The target was a DUF1488 domain-containing protein from Paraburkholderia, or possibly one domain of it. Its binding site centered on a loop running between helices, with largely hydrophobic surface on either side and strands along one edge.

Target sequence: MDITFPPSVPQYDAQCYTLVFPVCVDGKRIECGITAEALEDHFGARSVRETDLVEAFDEHRHAIEDTAVTLIRATRGAPVLLHSGVFRVYGS

Starting design, a helical minibinder of 68 residues: NRNREIRRRREKLLREVEKGLKKAEDDPEKYKFLTALRIQLTGMEPNPSQEKYLDYWLEKFMEWLASQ

Computed backbone of the complex, before any changes:
């Protein structure tokens, strides 16, 4: 299973308080999300304002993507939602 | 009521995942897959904006069942 992350600016979905970013799994683009709460709890986001969330995401992009890889593999290629509970189990 | 319907769908799938976990003794790949789904389901908000994830995870669960 080949997992890659296209370079992109994450897109904020204010209705569900998530930053959305693409991932390619075996050549198929799927969508991942990371919650504002996870960015605050684990990655130092200063608030749930979009600019603060994007800054925290960009600062910790590799760690977030590494956790996404682990969860995508565990779910056999499903799109994933990275909430705080994920980082408590799979994160560092 | 849309949220209530989504919550019912999430809880139904979560119950099936929990049933599988009780039967995952001595099967590390089954345990790994079902644990990952449980974590996804328990962290999901039952609202229309997150319903797409429930649809994806249900599809993966059904594919997994068919492969057993």

All structures and binding effects described here were computed, and none was measured in an experiment.

In the starting model, the binder's second helix lay across the target from Ala74 and Thr75 to the patch formed by Val86, Val89 and Tyr90. Its third helix followed the target loop from Arg76 to Leu81 and also reached Cys16, Glu31 and Gly33. A script chose the changes, making each variant from the best design so far, the incumbent. Every change named below was in the binder.

## Variant 1: Gln50Phe

Gln50, in the third helix, only grazed the target's Cys16, Thr18 and Leu81. Phenylalanine was modeled in its place, and it appeared to leave binding about the same. The ring made only faint contact with Leu81, while binder Met44 settled against that residue and binder Asn47 against Cys16. The larger side chain seemingly found little surface to cover, and the starting design remained the incumbent.

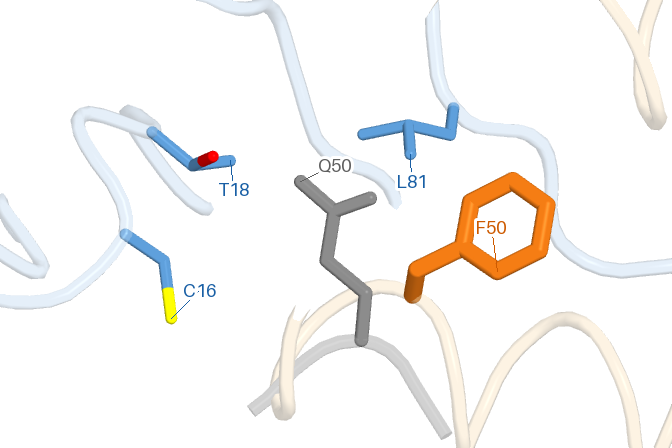
Gln50Phe, with the old side chain in gray, the new one in orange, and target residues Cys16, Thr18 and Leu81 in blue. Throughout, dashed lines are the polar contacts of just the one model drawn; some don't hold up in repeat predictions, and the text doesn't count them.

## Variant 2: Gln50Asn

This change kept the amide of the same lightly engaged glutamine but shortened it by one carbon. For the Gln50Asn variant, the predicted strength of binding grew, and it became the incumbent. Asn50 only brushed the target's Cys16 and Leu81, and binder Met44 again came to rest on Leu81. Since phenylalanine had produced that Met44 contact without benefit, the contacts did not fully explain the gain.

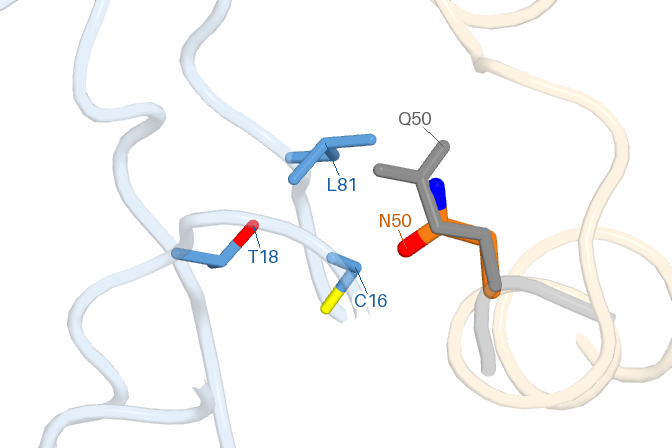
Gln50Asn beside the target's Cys16, Thr18 and Leu81.

## Variant 3: Gly43Glu

Gly43, at the end of the second helix, lay just within reach of the target's His83. In the Gly43Glu variant, predicted recognition of the target was poorer, and the change was dropped. Glutamate did make fuller contact with His83. Placing a long, charged side chain where there had been none may have cost more than that contact returned.

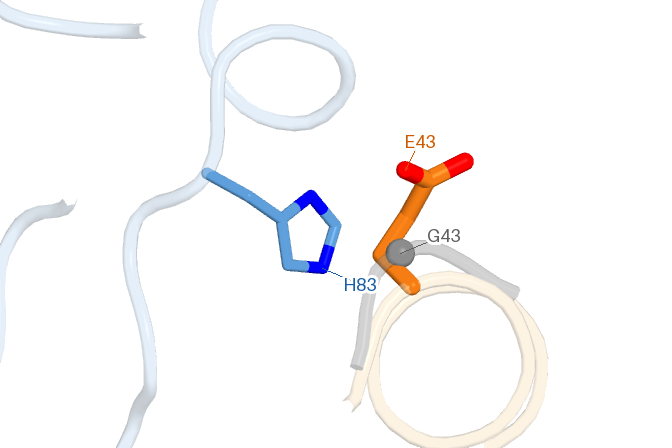
Gly43Glu next to the target's His83.

## Variant 4: Asn47Phe/Ser49Val

Asn47, in the loop before the third helix, skimmed the target's Cys16, and Ser49, early in that helix, rested against it. In the Asn47Phe/Ser49Val variant, the modeled interaction was greatly weakened, so the incumbent stayed. Both new residues contacted Cys16, and Val49 also reached the target's Gln15. Asparagine and serine often stabilize the start of a helix, a role these hydrophobic residues may have filled poorly, but neither change was tested alone.

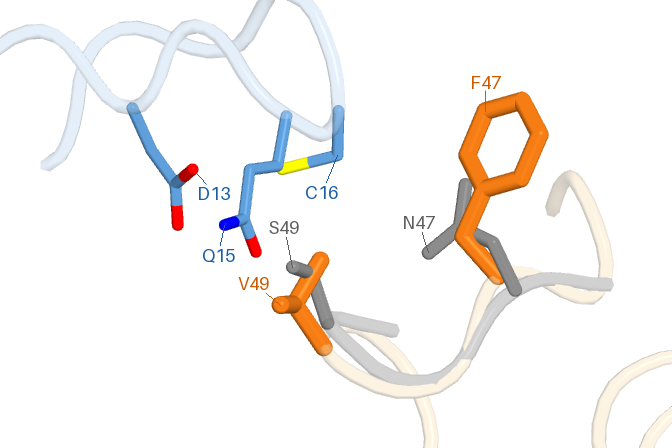
Asn47Phe/Ser49Val with the target's Asp13, Gln15 and Cys16.

## Variant 5: Tyr53Val

Tyr53, in the third helix, lay against the target's Pro79, Val80 and Leu81 and hydrogen-bonded to the backbone of Gly33. The Tyr53Val variant was predicted to bind far less avidly than the incumbent and was discarded. Valine kept only a trace of contact with Pro79. Binder Ser49 also left the target's Cys16, and binder Lys52 lost its salt bridge to Glu31. Tyrosine probably anchored this whole stretch, its ring covering nonpolar surface while its hydroxyl reached the backbone.

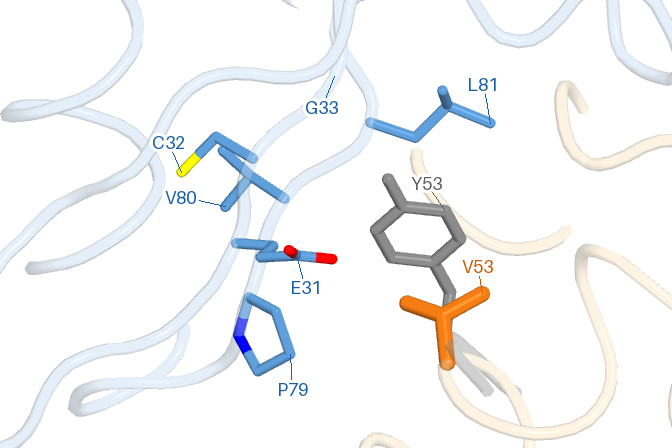
Tyr53Val among the target's Glu31, Gly33, Pro79, Val80 and Leu81.

## Variant 6: Ile39Leu

Ile39, in the second helix, sat on the target's Val86, Val89 and Tyr90, with a hydrogen bond from its backbone to His83. For the Ile39Leu variant, the interface was predicted to bind much as before, and the change was not adopted. Leucine retained those interactions and added close contact with the target's His83 and Gly85. The hydrophobic patch apparently accepted either shape of these equally sized side chains.

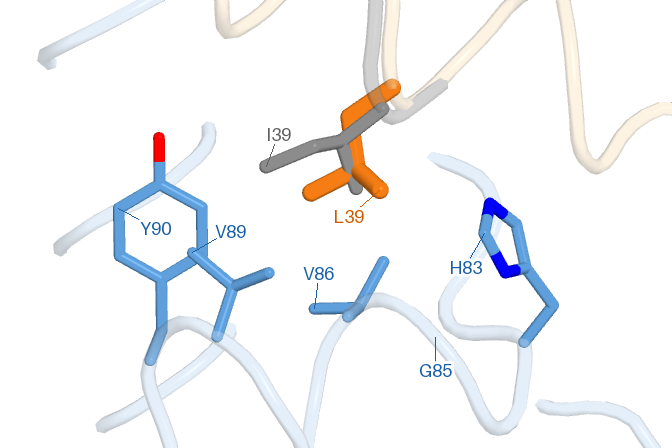
Ile39Leu with the target's His83, Gly85, Val86, Val89 and Tyr90.

## Variant 7: Gln40Thr

Gln40 extended from the second helix to the target's Leu71, Val80 and Leu81, hydrogen-bonding to the Leu81 backbone. When Gln40Thr was modeled, it appeared to impair binding severely, and glutamine stayed. Threonine lost all of those contacts, making just a backbone hydrogen bond to the target's His83. It was probably too short to reach the nonpolar surface, and its branching close to the backbone is also less comfortable in a helix.

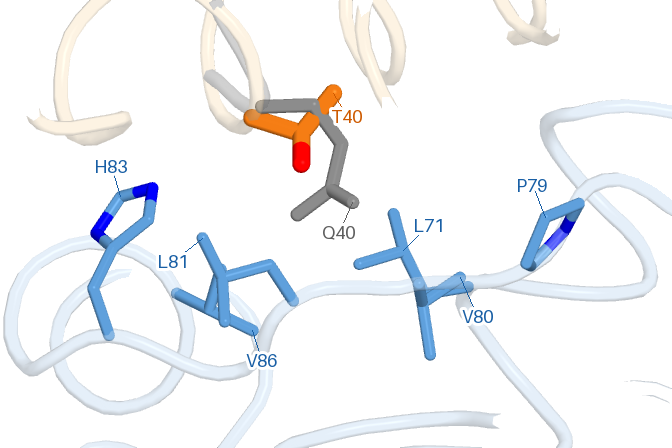
Gln40Thr near the target's Leu71, Val80, Leu81 and His83.

## Variant 8: Phe33Val

Phe33, in the second helix, leaned on the target's Thr75 and Arg76. For the Phe33Val variant, the computed strength of binding shrank sharply, leaving the incumbent in place. Valine held Arg76 but missed Thr75. The third helix's contacts changed too: binder Trp57 lost the target's Leu81, and binder Lys60 lost Ala78 and its hydrogen bond to the Arg76 backbone. New contacts from binder Tyr56 to Ala78 and binder Trp64 to Arg76 did not compensate. The ring's bulk may have helped seat both helices around the target loop.

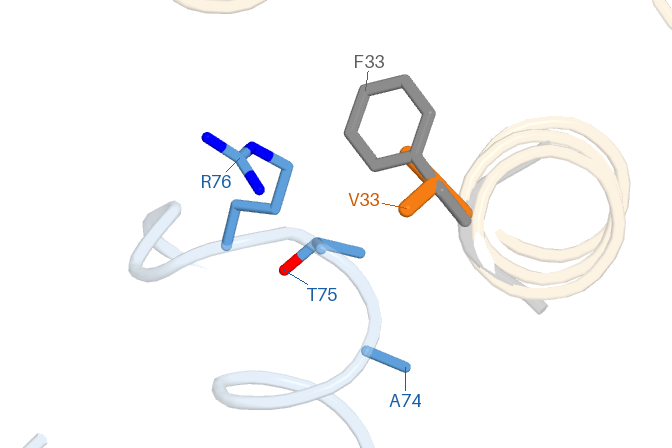
Phe33Val facing the target's Ala74, Thr75 and Arg76.

## Variant 9: Gly43Ser

Here a small polar residue replaced the glycine that had scarcely met the target's His83. In the Gly43Ser variant, modeled recognition of the target was much poorer, and glycine was kept. Serine pressed against His83 and hydrogen-bonded to it, but binder Met44 came away from the target's Leu81. Together with the glutamate result, this suggested that the helix end needed glycine's backbone freedom or the close approach it allows.

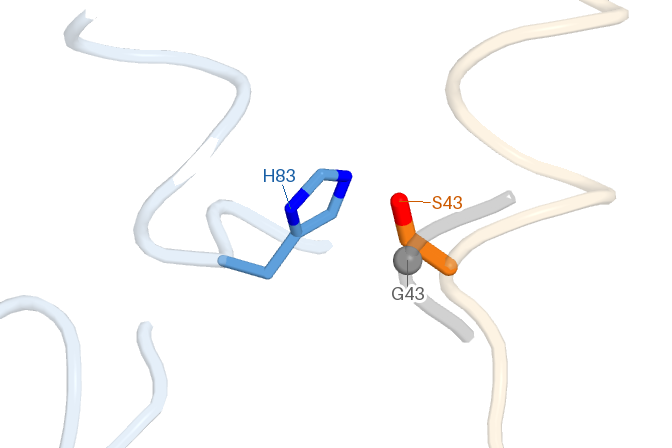
Gly43Ser alongside the target's His83.

## Variant 10: Tyr56Ala

Tyr56, in the third helix, contacted the target's Pro79 and hydrogen-bonded to its Lys28. In the Tyr56Ala variant, the predicted interaction was strengthened, giving a new incumbent that carried Gln50Asn and Tyr56Ala. Alanine still met Pro79, although the hydrogen bond was gone and binder Gln40 no longer nestled against the target's Leu81. A methyl group may have sufficed here, and alanine favors helices, but the contacts alone did not account for the improvement.

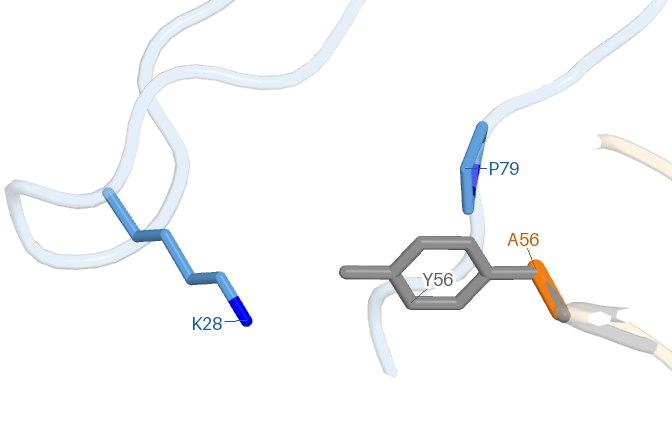
Tyr56Ala with the target's Lys28 and Pro79.

## Variant 11: Phe33Trp/Gly43Asp

Both changes fell in the second helix, where Phe33 covered the target's Thr75 and Arg76 and Gly43 lightly touched His83. The Phe33Trp/Gly43Asp variant was expected to bind far less avidly than the incumbent and was set aside. Tryptophan kept the old ring's partners and aspartate leaned on His83, but binder Lys32 and Lys60 lost the target's Ala74 and Gly77, respectively. Earlier results made the loss of glycine a likely cause, though tryptophan's share was unknown.

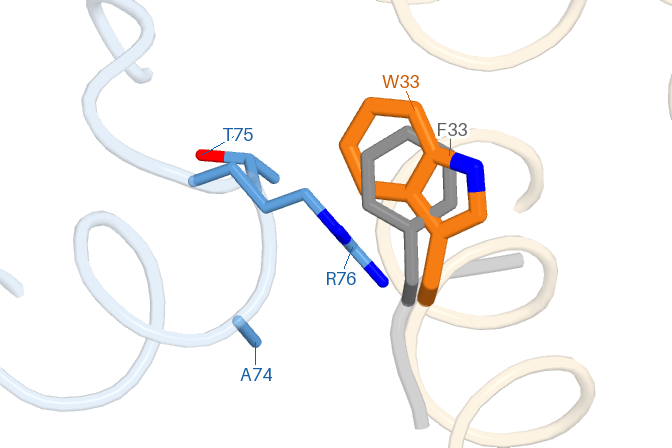
The Phe33Trp change near the target's Ala74, Thr75 and Arg76.

## Variant 12: Leu37Lys

Leu37, in the second helix, rested on the target's Thr75. For the Leu37Lys variant, the interface was predicted to bind much worse, so leucine stayed. Lysine found no lasting contact, and the binder shifted on the target. Binder Tyr53 gained the target's Cys16, and binder Trp57 gained Cys32 and Gly33, while binder Lys32 and Ser49 lost their partners and Lys52 its salt bridge. A charge at this nonpolar position probably disturbed how the helices sat.

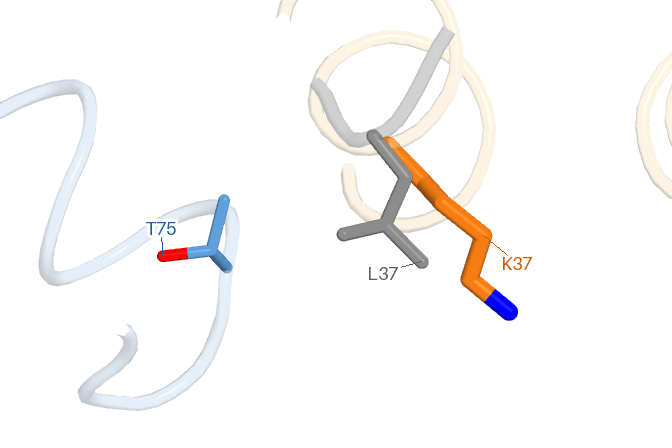
Leu37Lys beside the target's Thr75.

## Variant 13: Ala36Gln/Lys60Phe

Ala36, in the second helix, sat against the target's Ala74. Lys60, in the third, ran along the target's Arg76, Gly77 and Ala78 and hydrogen-bonded to the Arg76 backbone. Modeled together, Ala36Gln/Lys60Phe appeared to impair binding greatly, and neither change was kept. The binder could not be placed reliably, so there were no new contacts to interpret. Glutamine may have crowded a tight spot, and phenylalanine's side chain could not supply the hydrogen bond, but either or both could have been responsible.

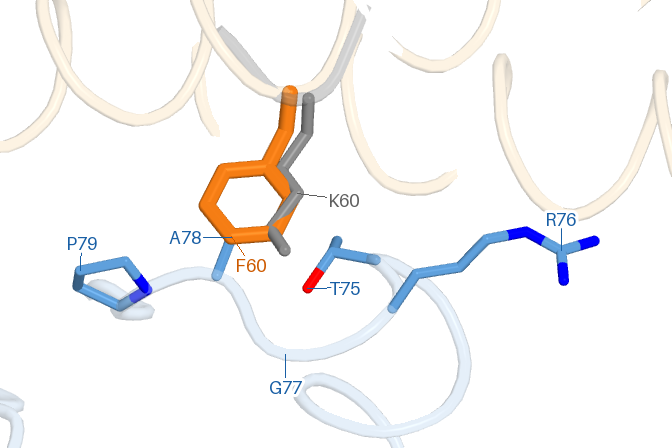
The Lys60Phe change with the target's residues Thr75 through Pro79.

## Variant 14: Phe33Leu

This change swapped the ring lying on the target's Thr75 and Arg76 for a smaller aliphatic group. For the Phe33Leu variant, the predicted strength of binding fell, and the incumbent held. Leucine reached both target residues, although binder Lys60 lost contact with the target's Gly77. The penalty was milder than valine's had been, consistent with leucine replacing more of the ring's bulk.

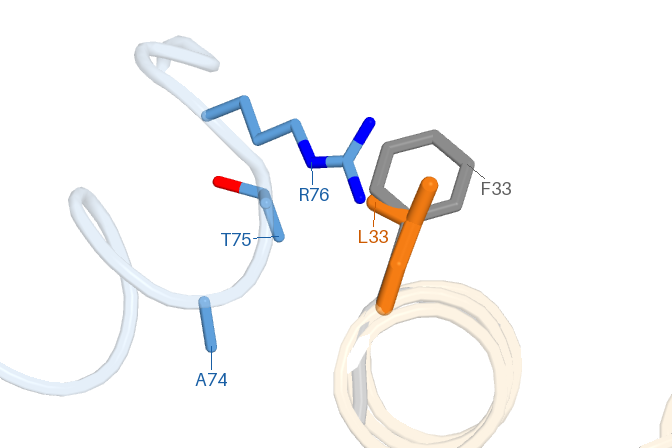
Phe33Leu opposite the target's Ala74, Thr75 and Arg76.

## Variant 15: Asp55Asn

Asp55, in the third helix, had no consistent contact with the target. In the Asp55Asn variant, predicted recognition was intact but no better, so the incumbent was unchanged. Asparagine did not engage the target either, and the negative charge at this position seemed to matter little.

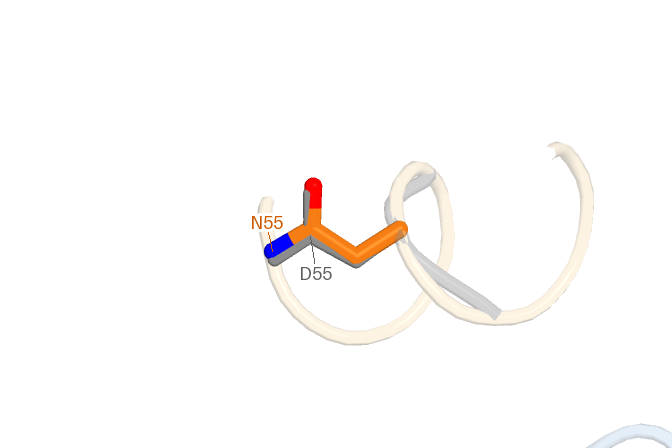
Asp55Asn, with no target residue close enough to be drawn.

## Variant 16: Leu37Ile/Asn50Asp

Binder Leu37 lay on the target's Thr75, while binder Asn50 made glancing contact with Cys16 and Leu81. In the Leu37Ile/Asn50Asp variant, the computed interaction was weakened, and the pair was dropped. Isoleucine hardly reached Thr75, aspartate engaged Cys16 more closely, and the backbone of binder Gly43 gained a hydrogen bond to the target's His83. A looser fit at position 37 or the cost of stripping water from a charge at position 50 might have explained the loss.

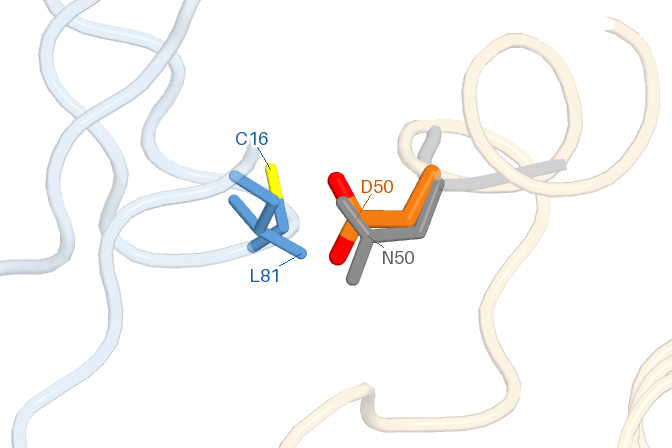
The Asn50Asp change beside the target's Cys16 and Leu81.

## Variant 17: Ile39Leu/Trp64Tyr

Binder Ile39 occupied the target's Val86, Val89 and Tyr90 patch, and Trp64, late in the third helix, just grazed the target's Arg76. The Ile39Leu/Trp64Tyr variant was predicted to bind more avidly than the incumbent and replaced it. Leucine again kept the patch and the backbone hydrogen bond while adding close contact with the target's His83 and Gly85. Tyr64 touched Arg76 only lightly. Ile39Leu alone had been neutral in an earlier incumbent, hinting at a role for tyrosine or the combination, but Trp64Tyr was never isolated.

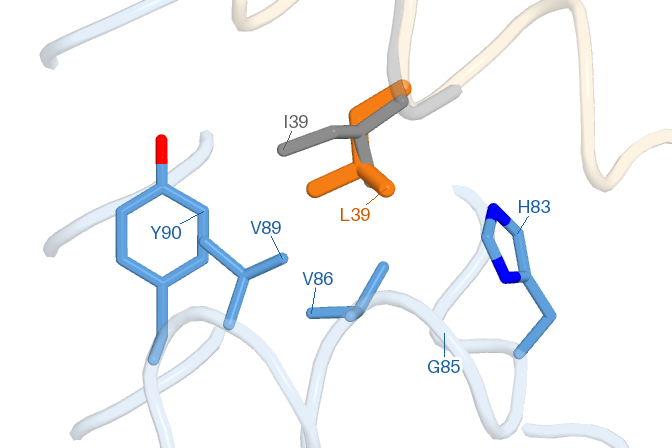
The Ile39Leu change among the target's His83, Gly85, Val86, Val89 and Tyr90.

## Variant 18: Lys32Ile

Lys32, in the second helix, lay against the target's Ala74. For the Lys32Ile variant, the modeled interface bound about equally well, and lysine was retained. Isoleucine made the same contact, suggesting that Ala74 needed only some hydrocarbon beside it, which lysine's long chain already supplied.

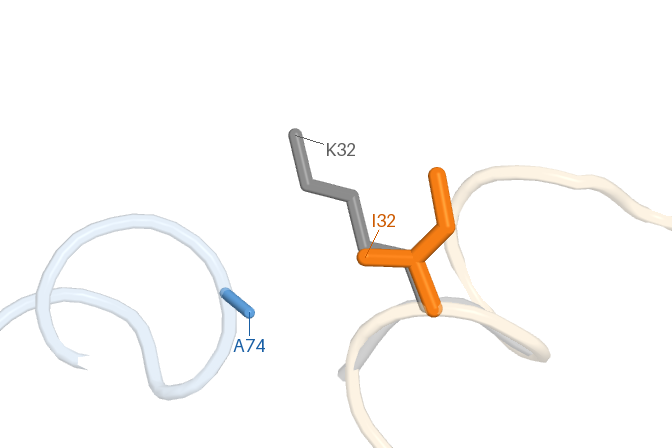
Lys32Ile next to the target's Ala74.

## Variant 19: Phe33Leu/Gln40Leu

Binder Phe33 contacted the target's Thr75 and Arg76, while binder Gln40 met Leu71 and Val80 and hydrogen-bonded to the Leu81 backbone. When Phe33Leu/Gln40Leu was modeled, it appeared to leave binding essentially unaffected, and the incumbent stayed. Leu33 kept both partners, whereas Leu40 kept only Val80. Binder Gly43 gained a backbone hydrogen bond to the target's His83, and binder Ala36, Leu37 and Leu39 lost their close fit with Ala74, Thr75 and His83, respectively.

Because Phe33Leu alone had been unfavorable in an earlier incumbent, Leu40 may have compensated, though the contacts did not clearly show how. Glutamine's hydrogen bond, at least, seemed dispensable in this setting.

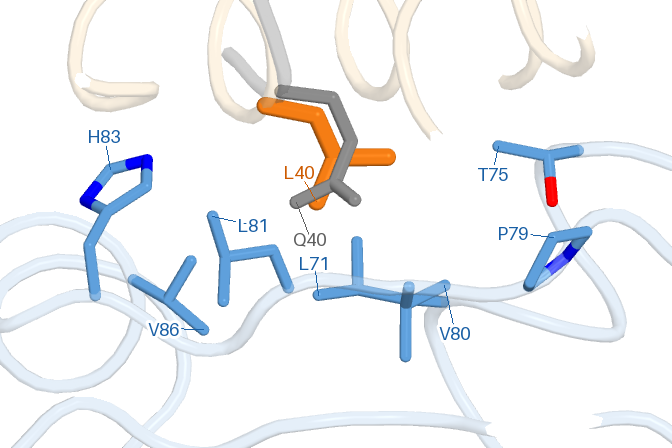
The Gln40Leu change near the target's Leu71, Val80, Leu81 and His83.

## What this target wanted from a binder

The best design overall was variant 17, carrying Ile39Leu, Gln50Asn, Tyr56Ala and Trp64Tyr. It was predicted to bind far better than the starting design, with a confidently modeled interface.

Final sequence: NRNREIRRRREKLLREVEKGLKKAEDDPEKYKFLTALRLQLTGMEPNPSNEKYLDAWLEKFMEYLASQ

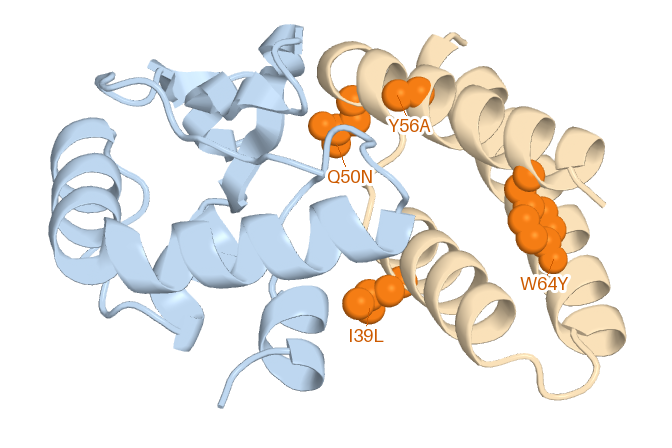
The whole final complex, with the target in pale blue, the binder in pale orange and the side chains that differ from the start as orange spheres.

On the binder's second helix, the predictions favored a mostly hydrophobic face: phenylalanine at 33 over the target's Thr75 and Arg76, leucine at 37 on Thr75, and leucine or isoleucine at 39 on Val86, Val89 and Tyr90. Position 40 seemed to need enough length to reach the target's Val80, which glutamine supplied, as did leucine in one paired change. Position 43 did best as glycine, even though its replacements made more contact with the target's His83.

On the third helix, they favored Tyr53 as an aromatic anchor on the target's Pro79 to Leu81, with a small alanine at 56 and a short, neutral asparagine at 50. The best design also kept binder Lys52 paired with the target's Glu31, and binder Trp57 and Lys60 hydrogen-bonded to the target loop's backbone, though none of these was changed on its own. Binder positions 32 and 55 tolerated the changes tried.

The predictions argued against short, branched residues at binder positions 33, 40 and 53, lysine at 37, and added side chains at 43. They also disfavored, as pairs, hydrophobic residues at 47 and 49 and the replacement of Ala36 and Lys60 with glutamine and phenylalanine. Throughout, extra contact was a poor guide to predicted binding, and the favored designs preserved the main anchors while adjusting the residues around them.